The target is Gar1, a protein of the H/ACA RNA-protein complex, which converts uridine to pseudouridine in RNA. The site considered here is a surface of strands and loops that carries both nonpolar and charged side chains, and the binder is an antibody Fv.

Target sequence: MICLGKVSHLNTQNLAIVLAKEKVNKNTKIFDSEMKLVGRVVNIFGPVKQPYLAISANKGFRITRLVGREVYRK

Starting Fv: VH: QVQLVQSGAEVKKPGASVKVSCKAFGYTFTSLFMHWVRQAPGQGLEWVGWINALAGKTNYAQKFQGRVTMTRDTSISTAYMELSRLRSDDTAVYYCARPSPRGVGLAIWGQGTMVTVSS VL: DIQMTQSPSSVSASVGDRVTIACRASESIEDDLNWYQQRPGKAPQLLIYAATNLESGVPSRFSGSGSGTDFTLTINSLQPEDFATYYCQQDYTARFTFGGGTKLEIK

This is the structural model for those sequences.
């Protein structure tokens, strides 16, 4: 598990926004601090070296729980 | 150079506890989970659990629930595994191990700590 | 938890042989399978991660294949230093599990 950074906020489309420490591809699985799968990267924007990630939560997962928390990839 | 250095061998009586340390060198300690794996003499590898070094959250194999506690001290880049109510079948080498940064897989291992439980 | 079954439990082979070791998961783990080598008296070493990817510094005679439930480790020209025990391990779930191991003996 590699820490990608903290969720700073939710956007108007209810996607979790993360300023990533590294480049990440669309559809990358996103995990919480307990290795629970919580969602996937659906969009990437901003600078190439420090991209913003937009994360869509899995159905049934309460995405607001991620705000202010670290997220991870395999 | 990335390296994990464990505390020395321990001899314990049944019913006691043991606390093994694992000091990390050469990488950001909080960037990766730390895993603990044990191996009884002549036996296979057995996963004990992990600790999220950043968040301090843990997950343990079912057979160790209630007897194992994993902690860390981020100020000295050190992970700990404590096993309580020891019995003779807890005699094993205990390893700490860290994932590869490119993907999953336990890429860096400590040298192992022999814990012997005997009356 | 996901059970990992390795076969054979031991194998004896000669230098230069091609050896295959099988690992089967009790349910699909996609490609979330790792292979380790453990020489006597040493800590395990990662060989293959995510079923098919060679860890840095691992000789190219090692390869991994499979997905889902059935996986294979292949050594394509056995060397004397390959005398060791080999383990598969899944990290598909938060609770990792190892296979029982395969001991490789060199004639």
């Amino acid at each position: 598990m590699i820490c990608l950074g903290k969720v700073s906020h939710l956007n108007t489309q209810n996607l979790a926004i993360v300023l990533a420490k590294e480049k990440v591809n669309k559809n990358t699985k996103i995990f919480d601090s307990e290795m629970k799968l919580v969602g996937r990267v659906v969009n990437i924007f901003g600078p190439v070296k420090q991209p913003y990630l937009a994360i869509s939560a899995n159905k049934g997962f309460r995405i607001t729980r991620l705000v202010g928390r670290e997220v991870y990839r395999k | 150079q990335v390296q994990l250095v464990q505390s020395g061998a321990e001899v314990k009586k049944p019913g006691a506890s043991v606390k093994v340390s694992c000091k990390a060198f050469g990488y950001t300690f909080t960037s990766l989970f730390m895993h603990w794996v044990r191996q009884a003499p002549g036996q296979g590898l057995e996963w004990v659990g992990w600790i999220n070094a950043l968040a301090g959250k843990t997950n343990y194999a079912q057979k160790f629930q209630g007897r194992v506690t994993m902690t860390r001290d981020t100020s000295i880049s050190t992970a700990y595994m404590e096993l309580s109510r020891l019995r003779s079948d807890d005699t094993a080498v205990y390893y700490c191990a860290r994932p590869s940064p490119r993907g999953v897989g336990l890429a860096i291992w400590g040298q192992g700590t022999m814990v012997t439980v005997s009356s | 938890d996901i059970q990992m079954t390795q076969s054979p439990s031991s194998v004896s082979a000669s230098v230069g042989d091609r050896v295959t070791i099988a690992c089967r998961a009790s349910e699909s783990i996609e490609d979330d399978l790792n292979w380790y080598q453990q020489r006597p008296g040493k800590a395990p070493q990662l060989l293959i991660y995510a079923a098919t990817n060679l860890e840095s510094g691992v000789p190219s005679r090692f390869s991994g294949s499979g997905s889902g439930t059935d996986f294979t480790l292949t050594i394509n020209s056995l060397q004397p230093e390959d005398f060791a025990t080999y383990y598969c391990q899944q990290d598909y779930t938060a609770r990792f599990t190892f296979g029982g191991g395969t001991k490789l003996e060199i004639k």

Binder residues carry the prefix H: for the heavy chain or L: for the light chain, and residues without a prefix belong to Gar1. Numbering runs sequentially along each chain and follows no antibody convention. The site comprises Ile2, Cys3, Lys29, Glu70, Tyr72 and Arg73 in strands, and Met1, Lys21, Asp32, Ser33, Glu34, Met35 and Lys74 in loops.

All structures and effects on binding described here are computed, not measured. Each mutant is made from, and compared with, the current lead, which is the best design up to that point and is initially the starting Fv.

If L:Tyr92Phe is introduced into CDR-L3, the prediction is essentially no change in binding. The tyrosine only grazes Lys74, and the phenylalanine does the same. The hydroxyl group that distinguishes them appears to contribute little, and the replacement is not carried forward.

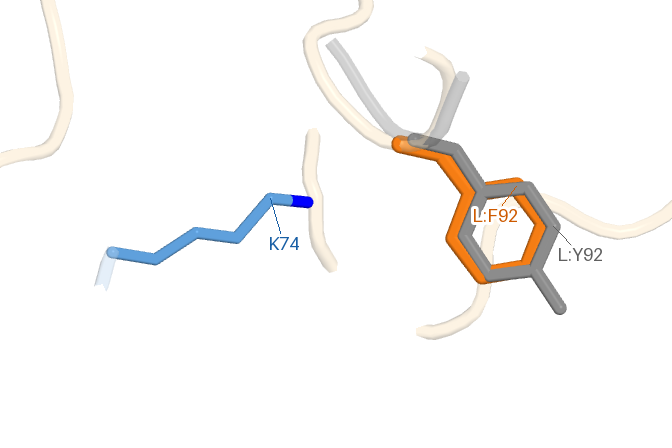
L:Tyr92Phe is shown near Lys74, with the old side chain in gray, the new one in orange and the target residue in blue. In every panel, a dashed line is a polar contact in that particular model; the text counts only contacts that most of the models share.

L:Ala94Trp, in CDR-L3, is flagged as probably binding more loosely than the current lead. The alanine methyl group rests against Met35, whereas the tryptophan mutant cannot be placed on the target with confidence. A plausible reading is that the space beside Met35 is too small for an indole ring. Alanine is retained.

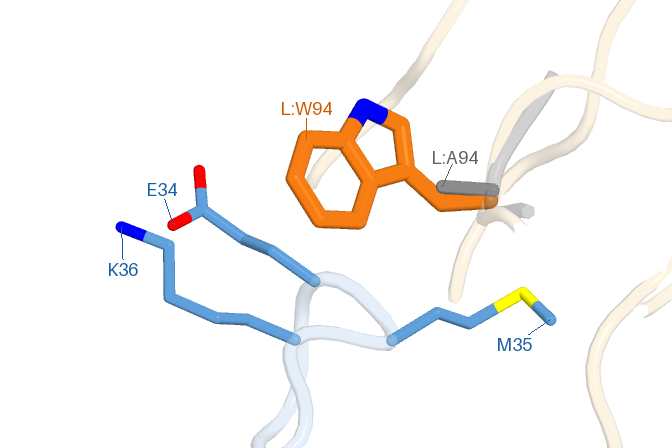
L:Ala94Trp is shown with Glu34, Met35 and Lys36 of Gar1.

In a word, the predicted effect of L:Asp91Phe in CDR-L3 is neutral. The aspartate hydrogen-bonds to Lys74 through its backbone, and that bond survives the change of side chain. The phenyl ring also lies against Lys74, and the backbone of L:Tyr92 gains a hydrogen bond to the same residue. These additions bring no evident advantage, and the current lead stands.

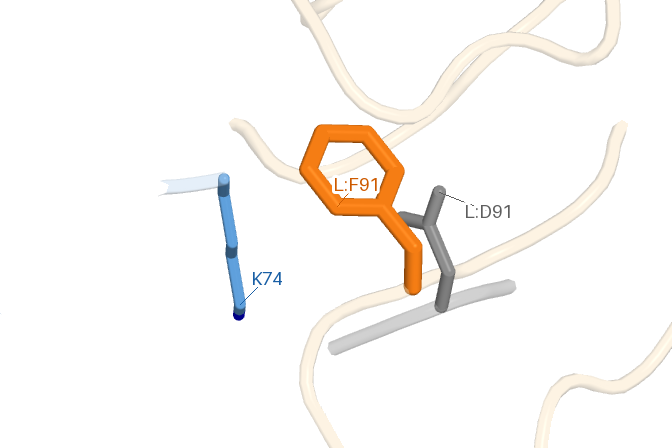
L:Asp91Phe is shown beside Lys74 of Gar1.

Per the model, H:Asn52Ile in CDR-H2 probably impairs recognition of the target. The asparagine hydrogen-bonds to the backbone of Ser33 and to Tyr72, and also sits against that tyrosine. No reliable binding geometry emerges for the mutant. Isoleucine is similar in size, but its side chain can neither donate nor accept a hydrogen bond, which is the likely cause. Asparagine stays.

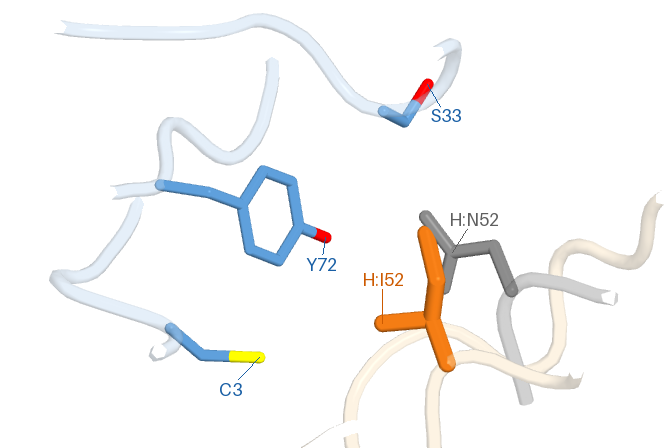
H:Asn52Ile is shown with Cys3, Ser33 and Tyr72 of Gar1.

If L:Asp32Gly is made in CDR-L1, binding is expected to weaken. The aspartate forms a salt bridge with Lys74, and with glycine in its place the position of the Fv becomes uncertain. Glycine offers the lysine no side-chain partner and may also make the loop more flexible. The mutant is set aside.

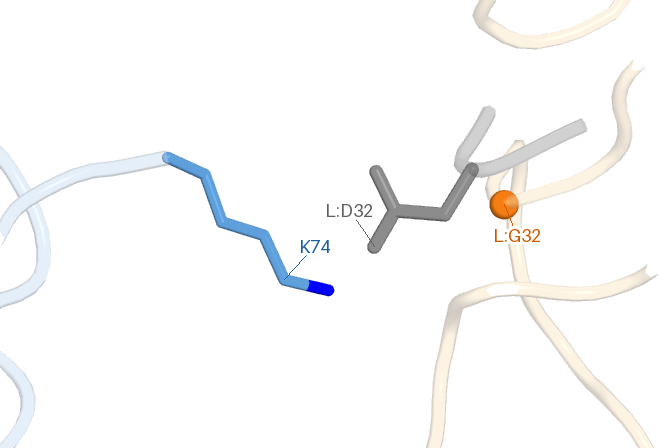
L:Asp32Gly is shown beside Lys74 of Gar1.

The calculation flags H:Trp50Lys, in CDR-H2, as probably far looser in binding than the current lead. The broad indole ring lies against Glu34 and Met35, while the lysine mutant has no dependable modelled arrangement. Although lysine could in principle pair with Glu34, the result suggests that this patch needs a large packing surface more than a complementary charge. Tryptophan is kept.

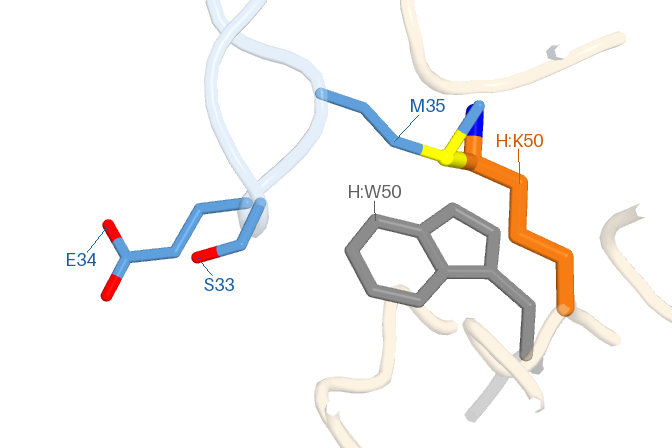
H:Trp50Lys is shown with Ser33, Glu34 and Met35 of Gar1.

The computed outcome of L:Asp32Ser in CDR-L1 is best summed up as neutral. The salt bridge to Lys74 gives way to a hydrogen bond from the serine. Taken with the glycine mutant, this suggests that a negative charge is dispensable here, provided that a polar group still meets the lysine. With nothing gained, the current lead keeps its aspartate.

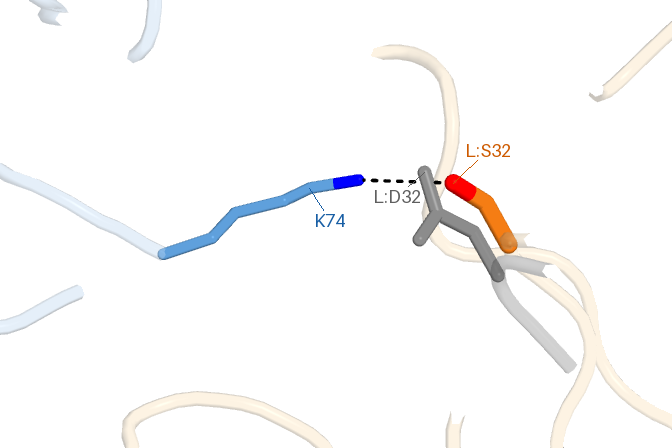
L:Asp32Ser is shown beside Lys74 of Gar1.

According to the model, L:Asp32Tyr at the same position probably weakens recognition of Gar1. The carboxylate that pairs with Lys74 is removed, and no trustworthy complex is obtained. Tyrosine has a hydroxyl group, as serine does, but holds it at the far end of a bulky ring. The position therefore seems to suit a side chain that is both short and polar, and aspartate remains.

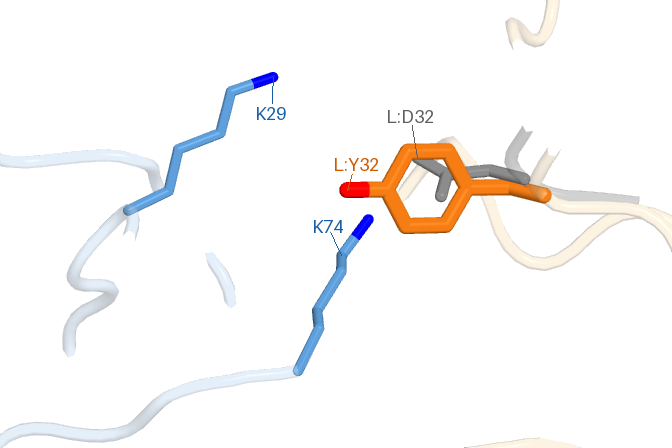
L:Asp32Tyr is shown with Lys29 and Lys74 of Gar1.

If H:Phe33Trp is introduced into CDR-H1, the prediction is improved binding. The phenylalanine nestles against Met1, Met35 and Tyr72, and tryptophan keeps these partners while also reaching Ser33. Elsewhere, H:Lys57 comes to rest on Ser33, and H:Gly103 forms a main-chain hydrogen bond with the backbone of Met1. The larger ring plausibly fills this largely nonpolar patch more completely. This mutant becomes the current lead.

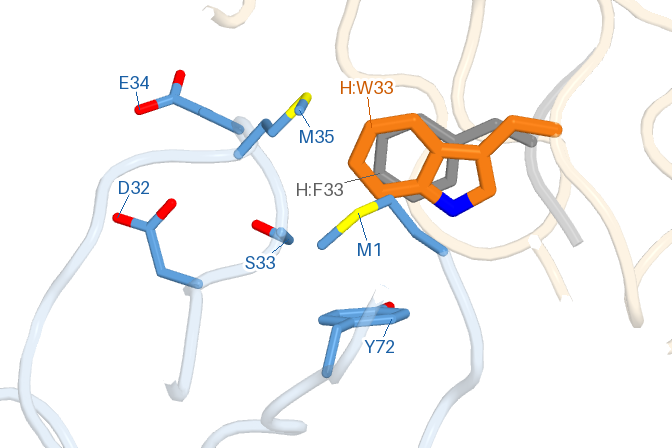
H:Phe33Trp is shown with Met1, Asp32, Ser33, Glu34, Met35 and Tyr72 of Gar1.

H:Lys57Gln, in CDR-H2, is flagged by the model as probably binding much more loosely than the current lead. The lysine lies along Ser33 and Glu34, whereas the glutamine mutant cannot be positioned reliably. A positive charge near Glu34 may matter, but no salt bridge is modelled there, so the contacts do not fully explain the size of the loss. Lysine is retained.

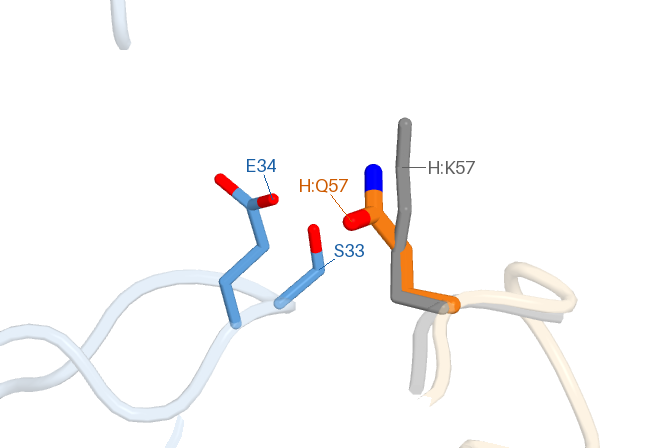
H:Lys57Gln is shown with Ser33 and Glu34 of Gar1.

Put in a word, the prediction for L:Thr93Ile in CDR-L3 is neutral. Threonine and isoleucine each make only glancing contact with Met35. The position seems too peripheral for added hydrophobicity to count, and the replacement is not adopted.

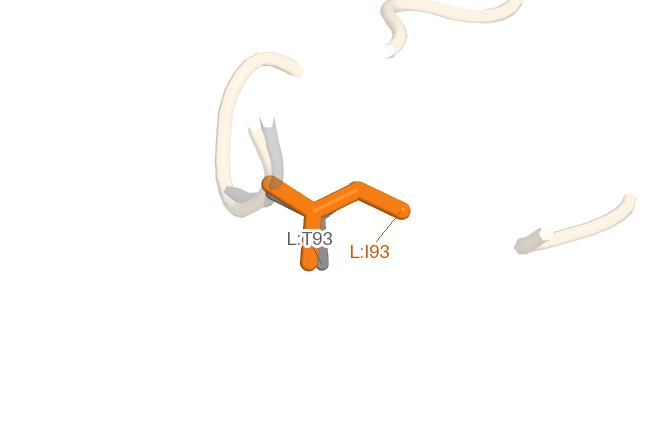
L:Thr93Ile is shown with no target residue close enough to be drawn.

Per the model, L:Asp91Ser in CDR-L3 probably leaves recognition of the target intact. In the current lead the aspartate engages Lys74 through both a backbone hydrogen bond and a salt bridge, and serine keeps only the former. H:Leu32 gains contact with Ile2, and the backbones of H:Pro101 and L:Tyr92 gain hydrogen bonds to Arg73 and Lys74, respectively. In exchange, H:Trp50 leaves Met35, and the backbone bonds from H:Arg102 to Arg73 and from H:Gly103 to Met1 are lost. The changes appear to cancel and, as with phenylalanine, the identity of this side chain seems to matter little. The current lead is unchanged.

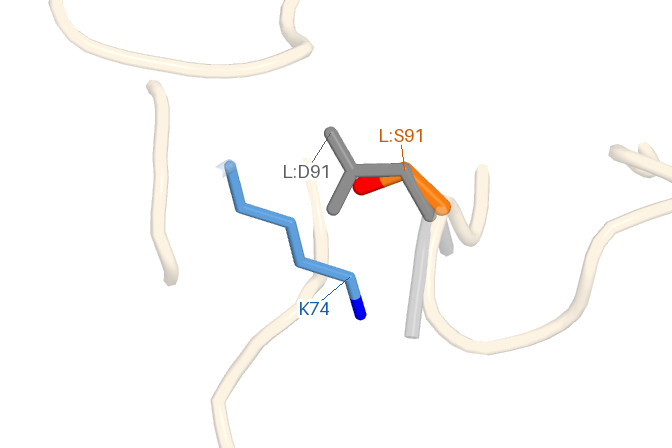
L:Asp91Ser is shown beside Lys74 of Gar1.

If L:Ala94Phe is made in CDR-L3, binding is predicted to be severely impaired. Alanine fits against Met35, but the phenylalanine mutant yields no well-defined complex. Both aromatic replacements at this position are thus unfavorable, which supports the inference that there is little room beside the methionine. Alanine again stays.

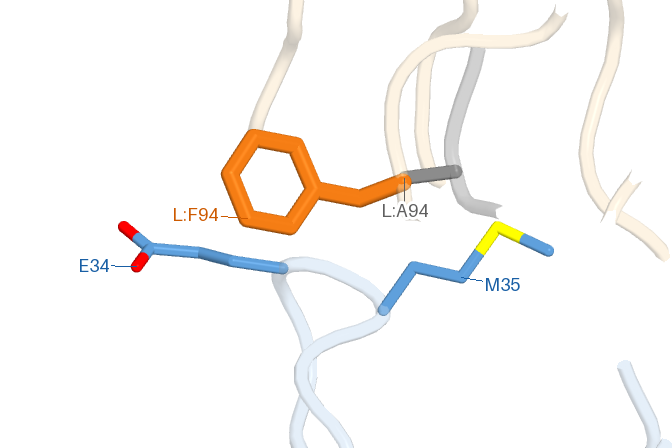
L:Ala94Phe is shown with Glu34 and Met35 of Gar1.

The calculation flags H:Val104Ser, in CDR-H3, as probably binding more tightly than the current lead. Serine lies against Lys74 as valine does, and the differences appear elsewhere. Backbone-to-backbone hydrogen bonds form between H:Ser31 and Cys3 and between H:Trp33 and Met1, and H:Leu32 settles on Ile2. Meanwhile, H:Arg102 and H:Gly103 give up their backbone bonds to Arg73 and Met1, respectively. The smaller, more polar residue may let CDR-H3 adjust so that the N-terminal segment of the target pairs with CDR-H1 instead. The mutant, which also carries H:Phe33Trp, becomes the current lead.

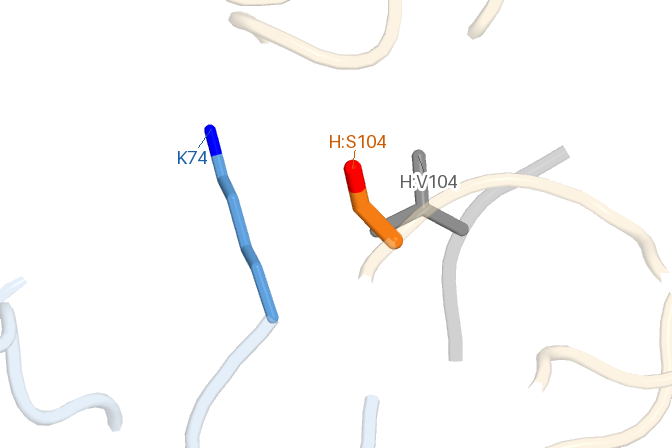
H:Val104Ser is shown beside Lys74 of Gar1.

Revisited in this background, L:Tyr92Phe in CDR-L3 has a predicted effect that can be summed up as neutral. The tyrosine brushes Lys29, Met35 and Lys74, while the phenylalanine hydrogen-bonds to Lys74 through its backbone. That bond brings no clear benefit, and the hydroxyl group again seems dispensable. Tyrosine is left in place.

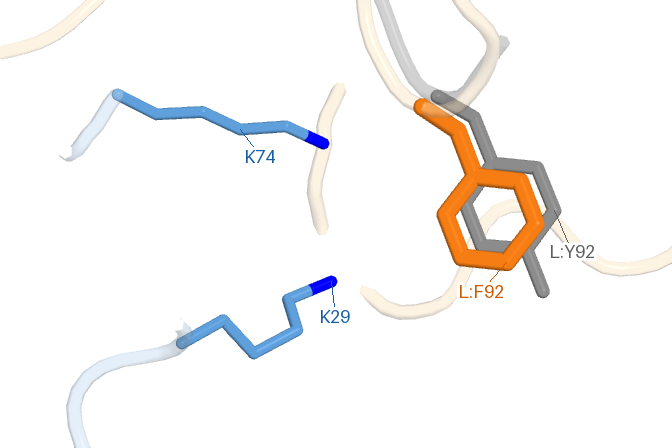
L:Tyr92Phe is shown with Lys29 and Lys74 of Gar1.

According to the model, L:Glu30Ala in CDR-L1 probably impairs recognition of Gar1. The glutamate forms a salt bridge with Lys29, whereas alanine makes no lasting contact with the target. Nearby, L:Asp32 also stops packing against Lys74. The charge pair may therefore both attract the target and steady this loop against it. Glutamate is kept.

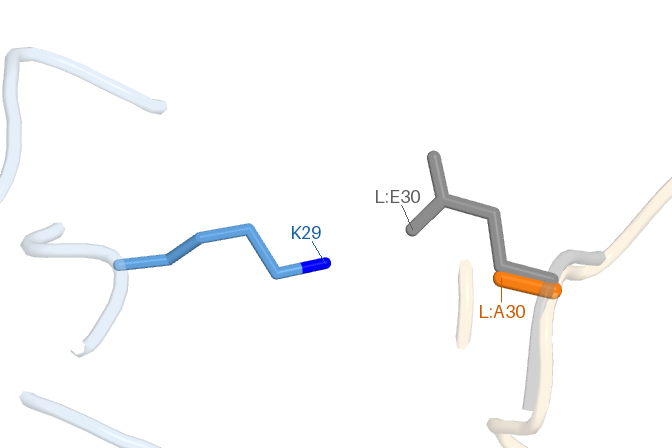
L:Glu30Ala is shown beside Lys29 of Gar1.

If H:Leu32Tyr is introduced into CDR-H1, binding is expected to improve. Leucine and tyrosine both rest on Ile2, so the contacts alone do not account for the gain. The aromatic ring may cover the isoleucine more fully or help hold the loop in shape. The replacement is carried forward.

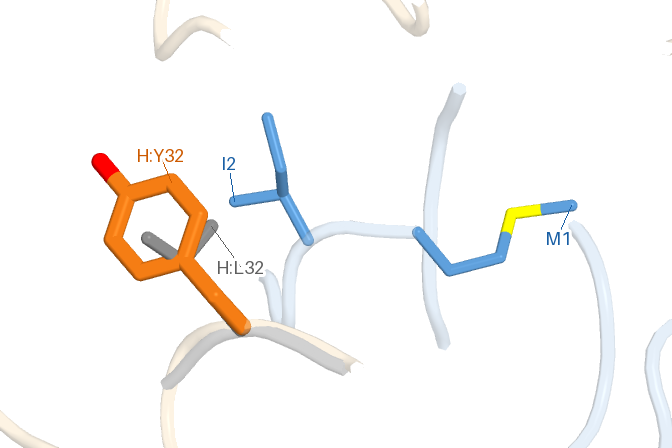
H:Leu32Tyr is shown with Met1 and Ile2 of Gar1.

The best design of the series combines H:Leu32Tyr, H:Phe33Trp and H:Val104Ser with an unchanged light chain. It is predicted to bind far better than the starting Fv, and its interface is modelled with confidence.

Final Fv: VH: QVQLVQSGAEVKKPGASVKVSCKAFGYTFTSYWMHWVRQAPGQGLEWVGWINALAGKTNYAQKFQGRVTMTRDTSISTAYMELSRLRSDDTAVYYCARPSPRGSGLAIWGQGTMVTVSS VL: DIQMTQSPSSVSASVGDRVTIACRASESIEDDLNWYQQRPGKAPQLLIYAATNLESGVPSRFSGSGSGTDFTLTINSLQPEDFATYYCQQDYTARFTFGGGTKLEIK

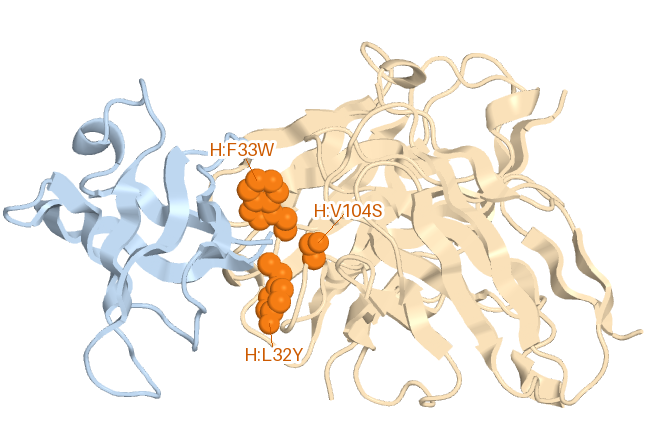
The whole final complex is shown with Gar1 in pale blue, the Fv in pale orange and the side chains that differ from the start as orange spheres.

The predictions favor a binder that covers the nonpolar part of the Gar1 site with large aromatic side chains. H:Trp33 spans Met1, Ser33, Glu34, Met35 and Tyr72, H:Trp50 lies on Glu34 and Met35, and H:Tyr32 rests on Ile2. Beside them, the hydrogen-bonding amide of H:Asn52 suits Ser33 and Tyr72, and the long, basic H:Lys57 suits Ser33 and Glu34. In CDR-H3, the small, polar H:Ser104 is preferred to valine and is accompanied by backbone pairing of CDR-H1 with Met1 and Cys3.

On the light chain, the predictions favor polar partners for the target's lysines: an acidic L:Glu30 for Lys29, and a short polar residue, L:Asp32 or serine, for Lys74. Next to Met35, which L:Phe96 also contacts, they favor the small side chain of L:Ala94. The replacements tried at L:Asp91, L:Tyr92 and L:Thr93 make little difference. The changes to avoid are an aromatic ring in place of L:Ala94, glycine or tyrosine in place of L:Asp32, and loss of the H:Trp50 ring, the H:Asn52 amide, or the charged side chain of H:Lys57 or L:Glu30.